The target is the transcriptional activator HlyU from Comamonadaceae, or possibly one domain of it: MNVDHTKIAVGKYLVSPLAKQQGEGYAASVSIRSGRGSATHDRVLRFSGLFDSAASALQYATEHALRWIHERSTPACA

The starting binder is a nanobody of 113 residues: EVQLVESGGGVVQPGGSLRLSCVASRILDSKYLMAWYRQTPGNQRDWLATIFRDGSIAYADSVKGRFTVSRDNAKNTVYLQMNSLRPEDTALYYCRDLYSPYWGQGTLVTVSS

Modelled complex:
Amino acid sequence: MNVDHTKIAVGKYLVSPLAKQQGEGYAASVSIRSGRGSATHDRVLRFSGLFDSAASALQYATEHALRWIHERSTPACA
Amino acid sequence: EVQLVESGGGVVQPGGSLRLSCVASRILDSKYLMAWYRQTPGNQRDWLATIFRDGSIAYADSVKGRFTVSRDNAKNTVYLQMNSLRPEDTALYYCRDLYSPYWGQGTLVTVSS
């Protein structure tokens, strides 16, 4: 059974974390969509290893995506 | 070393409002990737919101529209304004820099009739 995910809007980005049961644990992934119209770009990150629960997999994927977005952001004064 | 101190928790009635504060020990710039979490007894800490260096904010669906994050860069302080509080919002609330493994003591919010 697939686990529900919550989409998170961050400026121009849409973050869609996912946990999928695989054997003994949960695999984590996240889709990060950016852009609009014909300039839309989708990036899928798949994380190695398995998590003990769907909740921990979703949290890991979400936090990684947030750090990824942060590293691409410019400081306000720059 | 950077320390984060949560404050502003208390007891409030359903439908009420409360503002939490997160103060960092250094007031230099906005290099932190500050996030709010909450934890109910027996459960993992749940992510609620993150404020980015460019000022943009992400919210979990469970709190979107009810909670608002703001930042005072001069004071190196992040706020969580909680409105329309519900009994399920009762939790220990934490702020955290997502690049740090550090967790503070948290501030307790109790929503009860």

The site centers on a target helix carrying T62, E63, L66, R67, I69, H70 and E71. It extends onto a strand containing I8, A9 and V10, and onto the loop from S73 to A76. Residues are numbered sequentially along each chain, not by an antibody scheme.

At the start, the nanobody covers the hydrophobic part of this site with W47, F52, A58 and L98. Its Y37 and R96 engage target E63, while its L33, R53 and Y99 gather around target H70. All structures and outcomes here come from computed predictions, not from measurements of affinity. Each trial makes one mutation in the current lead, the best design so far, and is judged against it.

Trial 1 is L33P, in CDR1, and the variant is predicted to bind far less avidly than the starting design. L33 lies against target R67 and H70, whereas the proline variant cannot be placed on the target with confidence. Proline has a shorter reach and restricts the backbone, so it may cost both the contact and the local shape. Leucine stays.

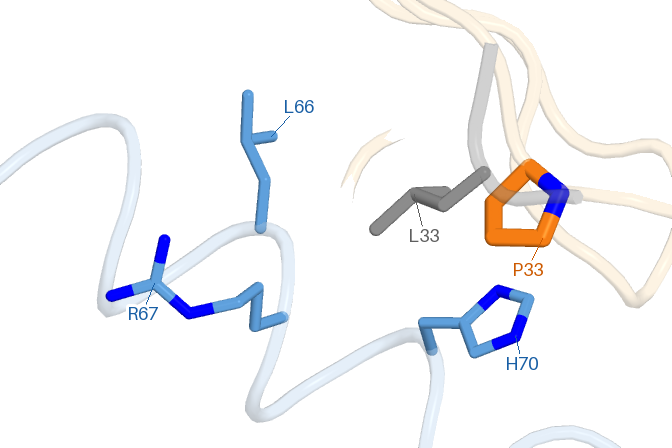
L33P overlaid on the earlier design's pose, with the old side chain in gray, the new one in orange and target L66, R67 and H70 in blue. Dashes in these pictures mark polar contacts in a single prediction; only those that persist from model to model count as bonds in the text.

With L98F in trial 2, the modelled complex seems much more loosely bound. L98, in CDR3, rests on target L66, and with phenylalanine there is no reliable binding arrangement to inspect. Both side chains are hydrophobic, which suggests that a rigid ring fits this part of the helix less well than a branched chain. The mutation is dropped.

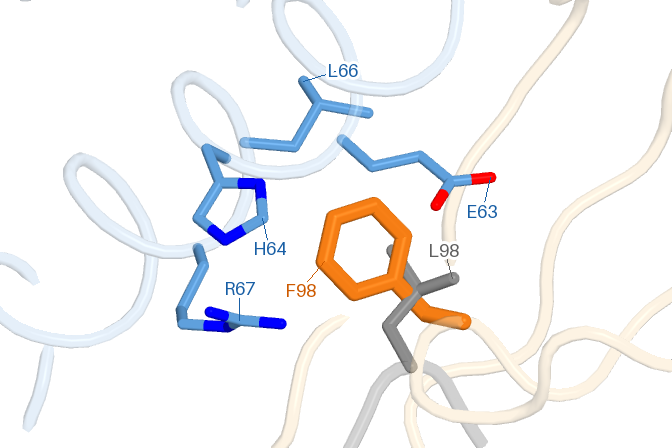
L98F beside target E63, H64, L66 and R67.

Carrying I57T in trial 3, the binder is expected to attach more firmly. This CDR2 residue only grazes target A9, as either isoleucine or threonine, so the contacts do not explain the gain. Threonine keeps the branched shape while adding a hydroxyl, which might suit the rim of an interface. I57T becomes part of the current lead.

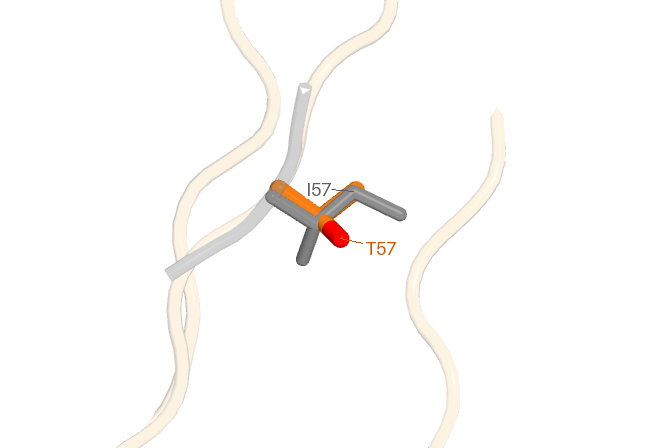
I57T, with no target residue close enough to be drawn.

In the L33I variant of trial 4, the predicted interaction is greatly weakened. In the current lead, L33 contacts target L66, R67 and H70, but isoleucine leaves the docking uncertain. These side chains have the same size and similar hydrophobicity, so the likely issue is shape: isoleucine branches one carbon nearer the backbone. The current lead is unchanged.

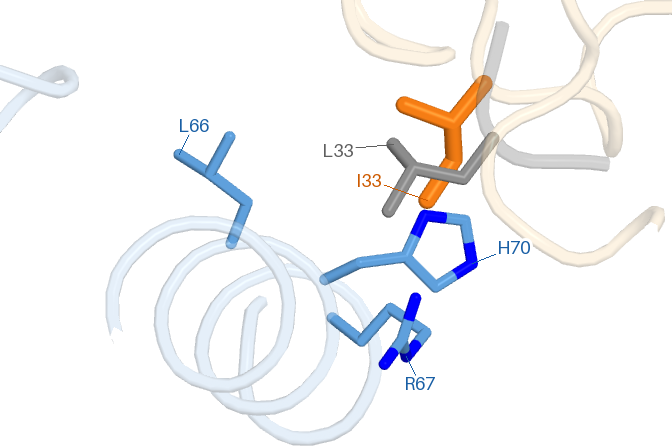
L33I with target L66, R67 and H70.

Taken on its own, Y59F in trial 5 appears binding-neutral in the prediction. The mutation removes a hydroxyl from a CDR2 ring that just brushes target I8 before and after. That hydroxyl seems to add little to the interface, and with nothing gained, Y59 is kept.

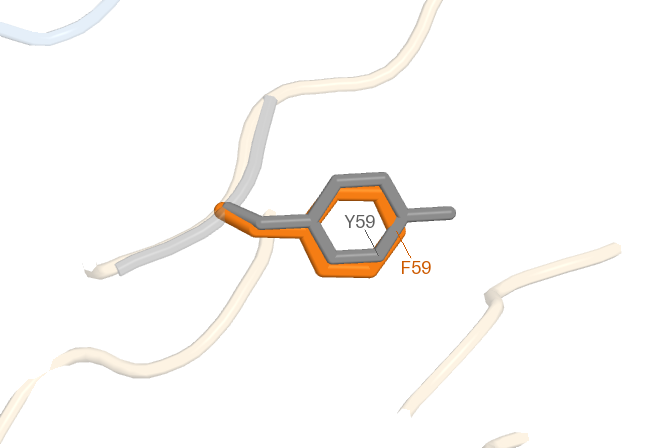
Y59F, with no target residue near enough to appear.

Trial 6 makes R96H in CDR3, and this variant is predicted to bind more avidly than the current lead. R96 forms a salt bridge with target E63, while histidine has no persistent contact with the target. Binder Q44 also loses its contact with target A55. These losses do not account for the improvement, though they suggest that the salt bridge is dispensable. Perhaps a smaller, mostly neutral side chain is easier to accommodate here. R96H is carried forward with I57T.

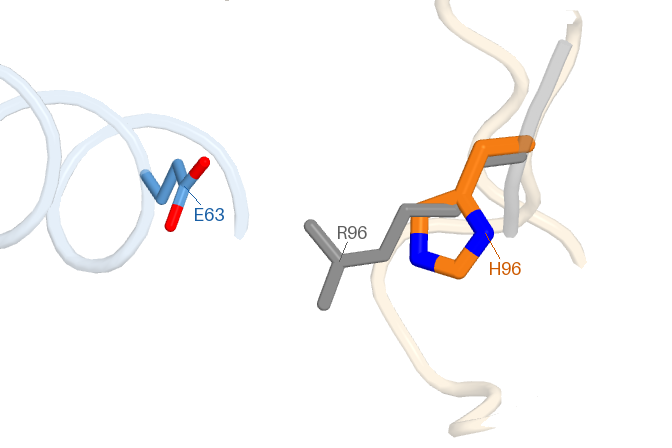
R96H and target E63.

With R53G in trial 7, the computed complex seems about as tightly bound as before. R53, in CDR2, leans on T74 and P75 in the target's loop, and glycine keeps no lasting contact. Packing at this edge may be worth little, or may be offset by the cost of holding a long, flexible side chain still. The current lead retains R53.

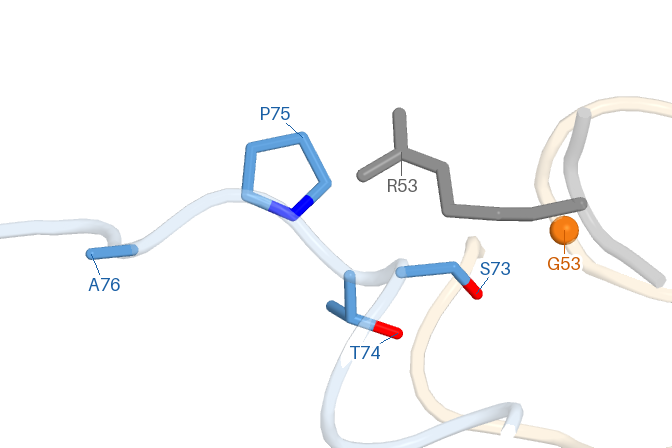
R53G near target S73, T74, P75 and A76.

Carrying T50W in trial 8, the binder is predicted to attach far less firmly. T50, in CDR2, lies just within reach of target L66, and the tryptophan variant yields no trustworthy model of the complex. Binder W47, F52 and L98 already occupy this area, so there is probably too little room for another large side chain. T50 stays.

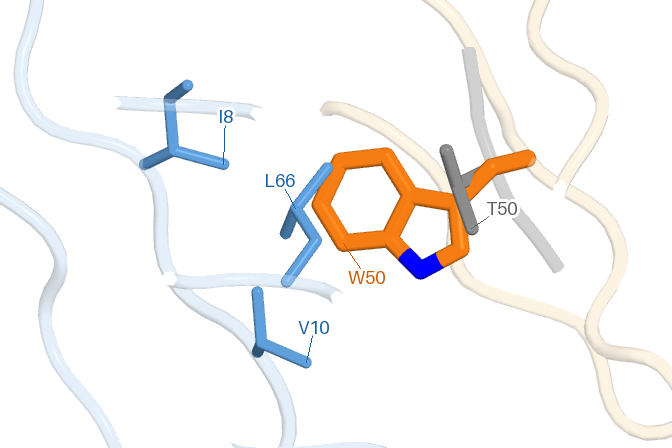
T50W with target I8, V10 and L66.

In trial 9, L33Q sharply weakens the modelled interaction. Leucine's packing against target L66, R67 and H70 gives way to a complex with no well-defined arrangement. Glutamine is long enough to reach, but its flexible chain and polar amide presumably cannot reproduce leucine's nonpolar shape. The mutation is not kept.

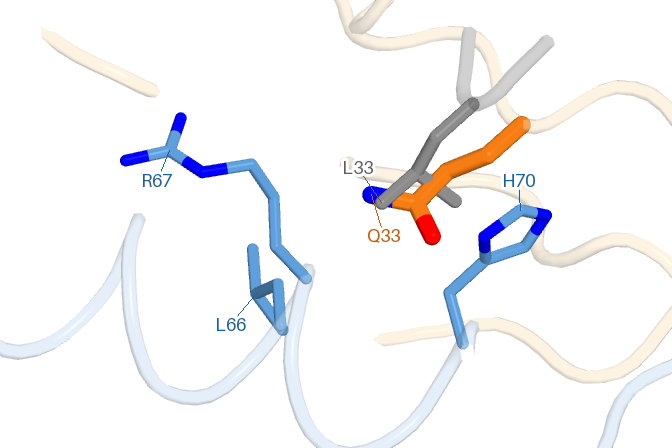
L33Q superimposed on the earlier design's pose, with target L66, R67 and H70.

On its own, F52L in trial 10 is predicted to favor binding. F52, in CDR2, touches target V10, L66, I69 and H70, and leucine keeps only V10 and I69. Its neighbors gain, however: binder T50 now sits against target L66, and binder R53 and D54 both meet target S73. A plausible reading is that the smaller side chain lets the rest of CDR2 settle closer while still covering a hydrophobic patch. F52L joins I57T and R96H in the current lead.

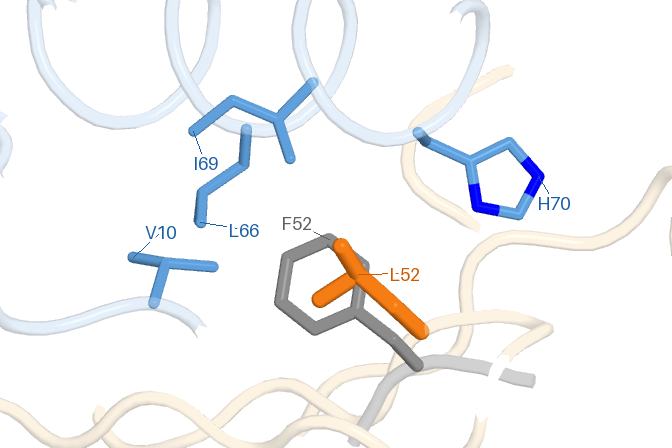
F52L among target V10, L66, I69 and H70.

Trial 11 tries L33I in this new background, and the variant is expected to bind far less avidly than the current lead. Leucine reaches target L66, R67 and H70, while isoleucine holds on to L66 and H70 but loses R67. This supports the idea that the position of the branch matters, although that lost contact may not explain so large a drop. Leucine again remains.

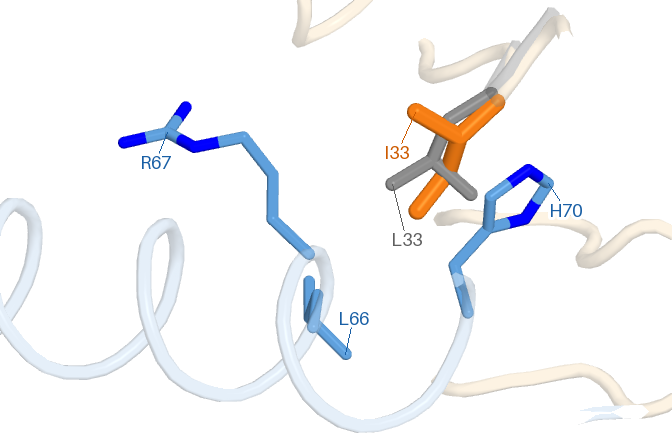
L33I facing target L66, R67 and H70.

With S30A in trial 12, the predicted complex seems just about as tightly bound. This CDR1 residue hydrogen bonds to target H70 through its backbone and rests against target P75. Alanine does both as well, so the serine hydroxyl appears unnecessary for either. The current lead keeps S30.

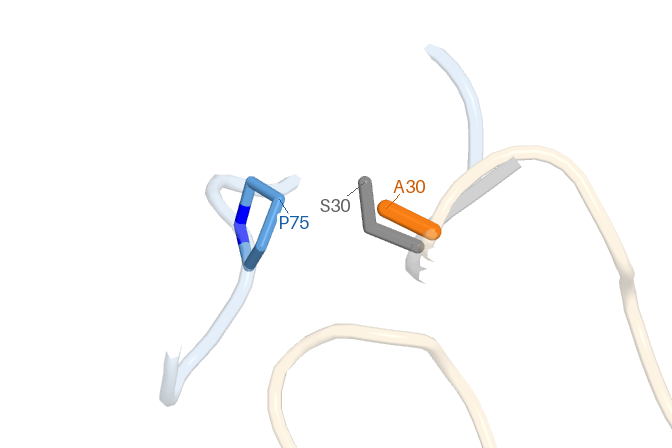
S30A next to target P75.

Carrying D54Y in trial 13, the binder is expected to hold the target much less firmly. D54, in CDR2, sits against target S73, and the tyrosine variant has no dependable placement. The ring may crowd the target's loop, or aspartate may help shape the CDR2 turn, as it often does before a glycine. This trial cannot separate those explanations, and D54 stays.

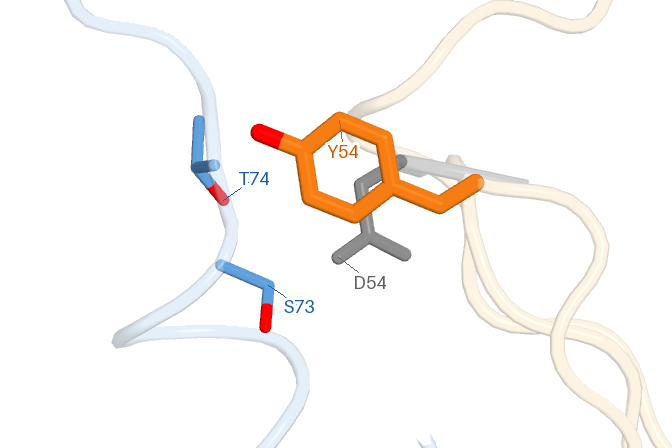
D54Y beside target S73 and T74.

In the L98W variant of trial 14, the computed interaction is weakened. L98 contacts target L66 and makes a backbone hydrogen bond to target R67. Tryptophan keeps L66 and reaches target E63, but gives up that bond. Binder L33 and T50 also lose target L66, and binder Y99 loses its hydrogen bond to the R67 backbone. In exchange, binder A58 reaches L66 and binder R53 gains a backbone hydrogen bond to target H70. The bulky ring seems to shift the surrounding interface at a net cost, so L98 is retained.

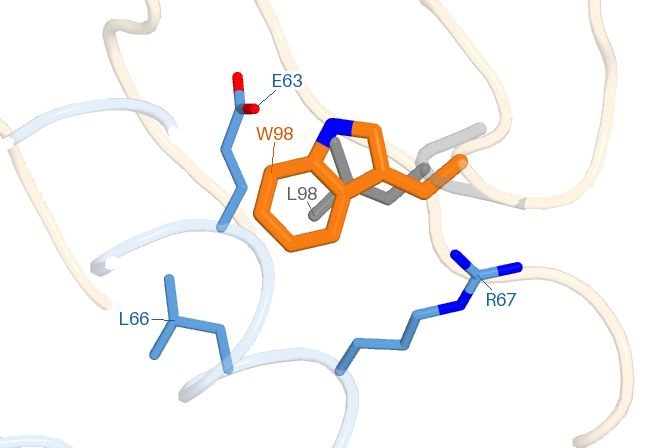
L98W with target E63, L66 and R67.

Taken alone, A58Y in trial 15 is predicted to strongly disfavor binding. The methyl group of A58, in CDR2, tucks against V10 on the target's strand, and with tyrosine the binder's position becomes uncertain. A space that suits alanine is probably too tight for a ring. The mutation is discarded.

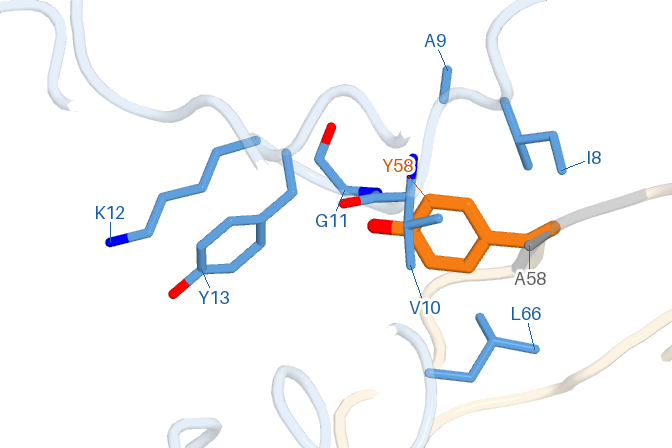
A58Y laid onto the earlier design's pose, with target I8 through Y13 and L66.

Trial 16 returns to R53G, now alongside F52L, and the variant is predicted to bind about as well as the current lead. Here R53 hydrogen bonds to the side chains and backbone of target H70 and S73, and lies along those residues as well as T74 and P75. Glycine has only a backbone hydrogen bond to H70. Binder K31 gains a backbone bond to H70 too, while binder S30 loses P75 and binder D54 loses S73. The backbone bonds may compensate, or arginine's bonds may be little better than those it could make with water. R53 is kept.

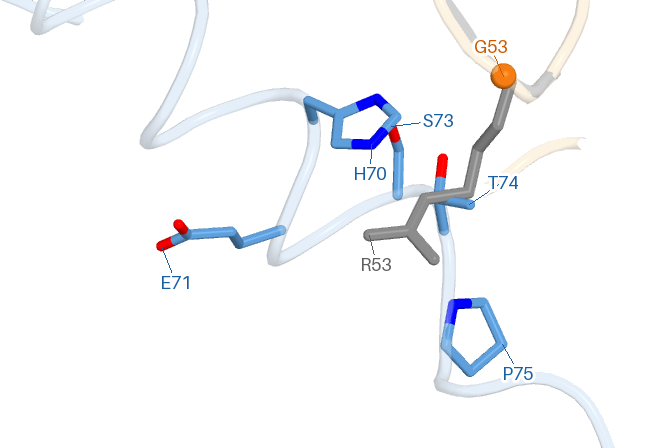
R53G with target H70, E71, S73, T74 and P75.

The best design overall carries F52L, I57T and R96H, and is predicted to bind far better than the start: EVQLVESGGGVVQPGGSLRLSCVASRILDSKYLMAWYRQTPGNQRDWLATILRDGSTAYADSVKGRFTVSRDNAKNTVYLQMNSLRPEDTALYYCHDLYSPYWGQGTLVTVSS

Its interface is modelled with confidence and involves all three CDRs. The framework contributes too, including backbone hydrogen bonds from binder R45 and W47 to target Q59.

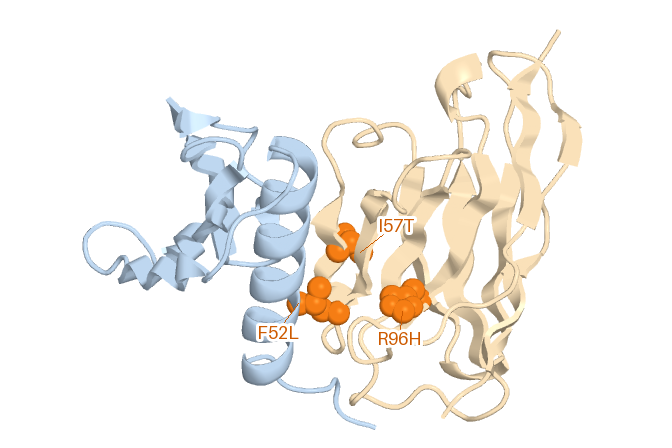
The whole final complex, with the target in pale blue, the binder in pale orange and the side chains that differ from the start as orange spheres.

For this target, the predictions favor a close fit of modest hydrophobic side chains against the helix and its neighboring strand. Leucine is preferred at binder position 33 against target L66, R67 and H70, at 98 against L66, and at 52 against V10 and I69. The small T50 and A58 fill in beside them. Binder W47 covers target I8, T62 and L66, Y37 hydrogen bonds to target E63, and Y99 to target R67 and E71, although no trial tests these aromatic residues.

The predictions also favor threonine over isoleucine at binder position 57 and histidine over arginine at 96, even at the cost of a salt bridge. Positions 30, 53 and 59 tolerate the smaller side chains tried. They argue against replacing L33, even with isoleucine, and against introducing large aromatic rings at 50, 54, 58 or 98.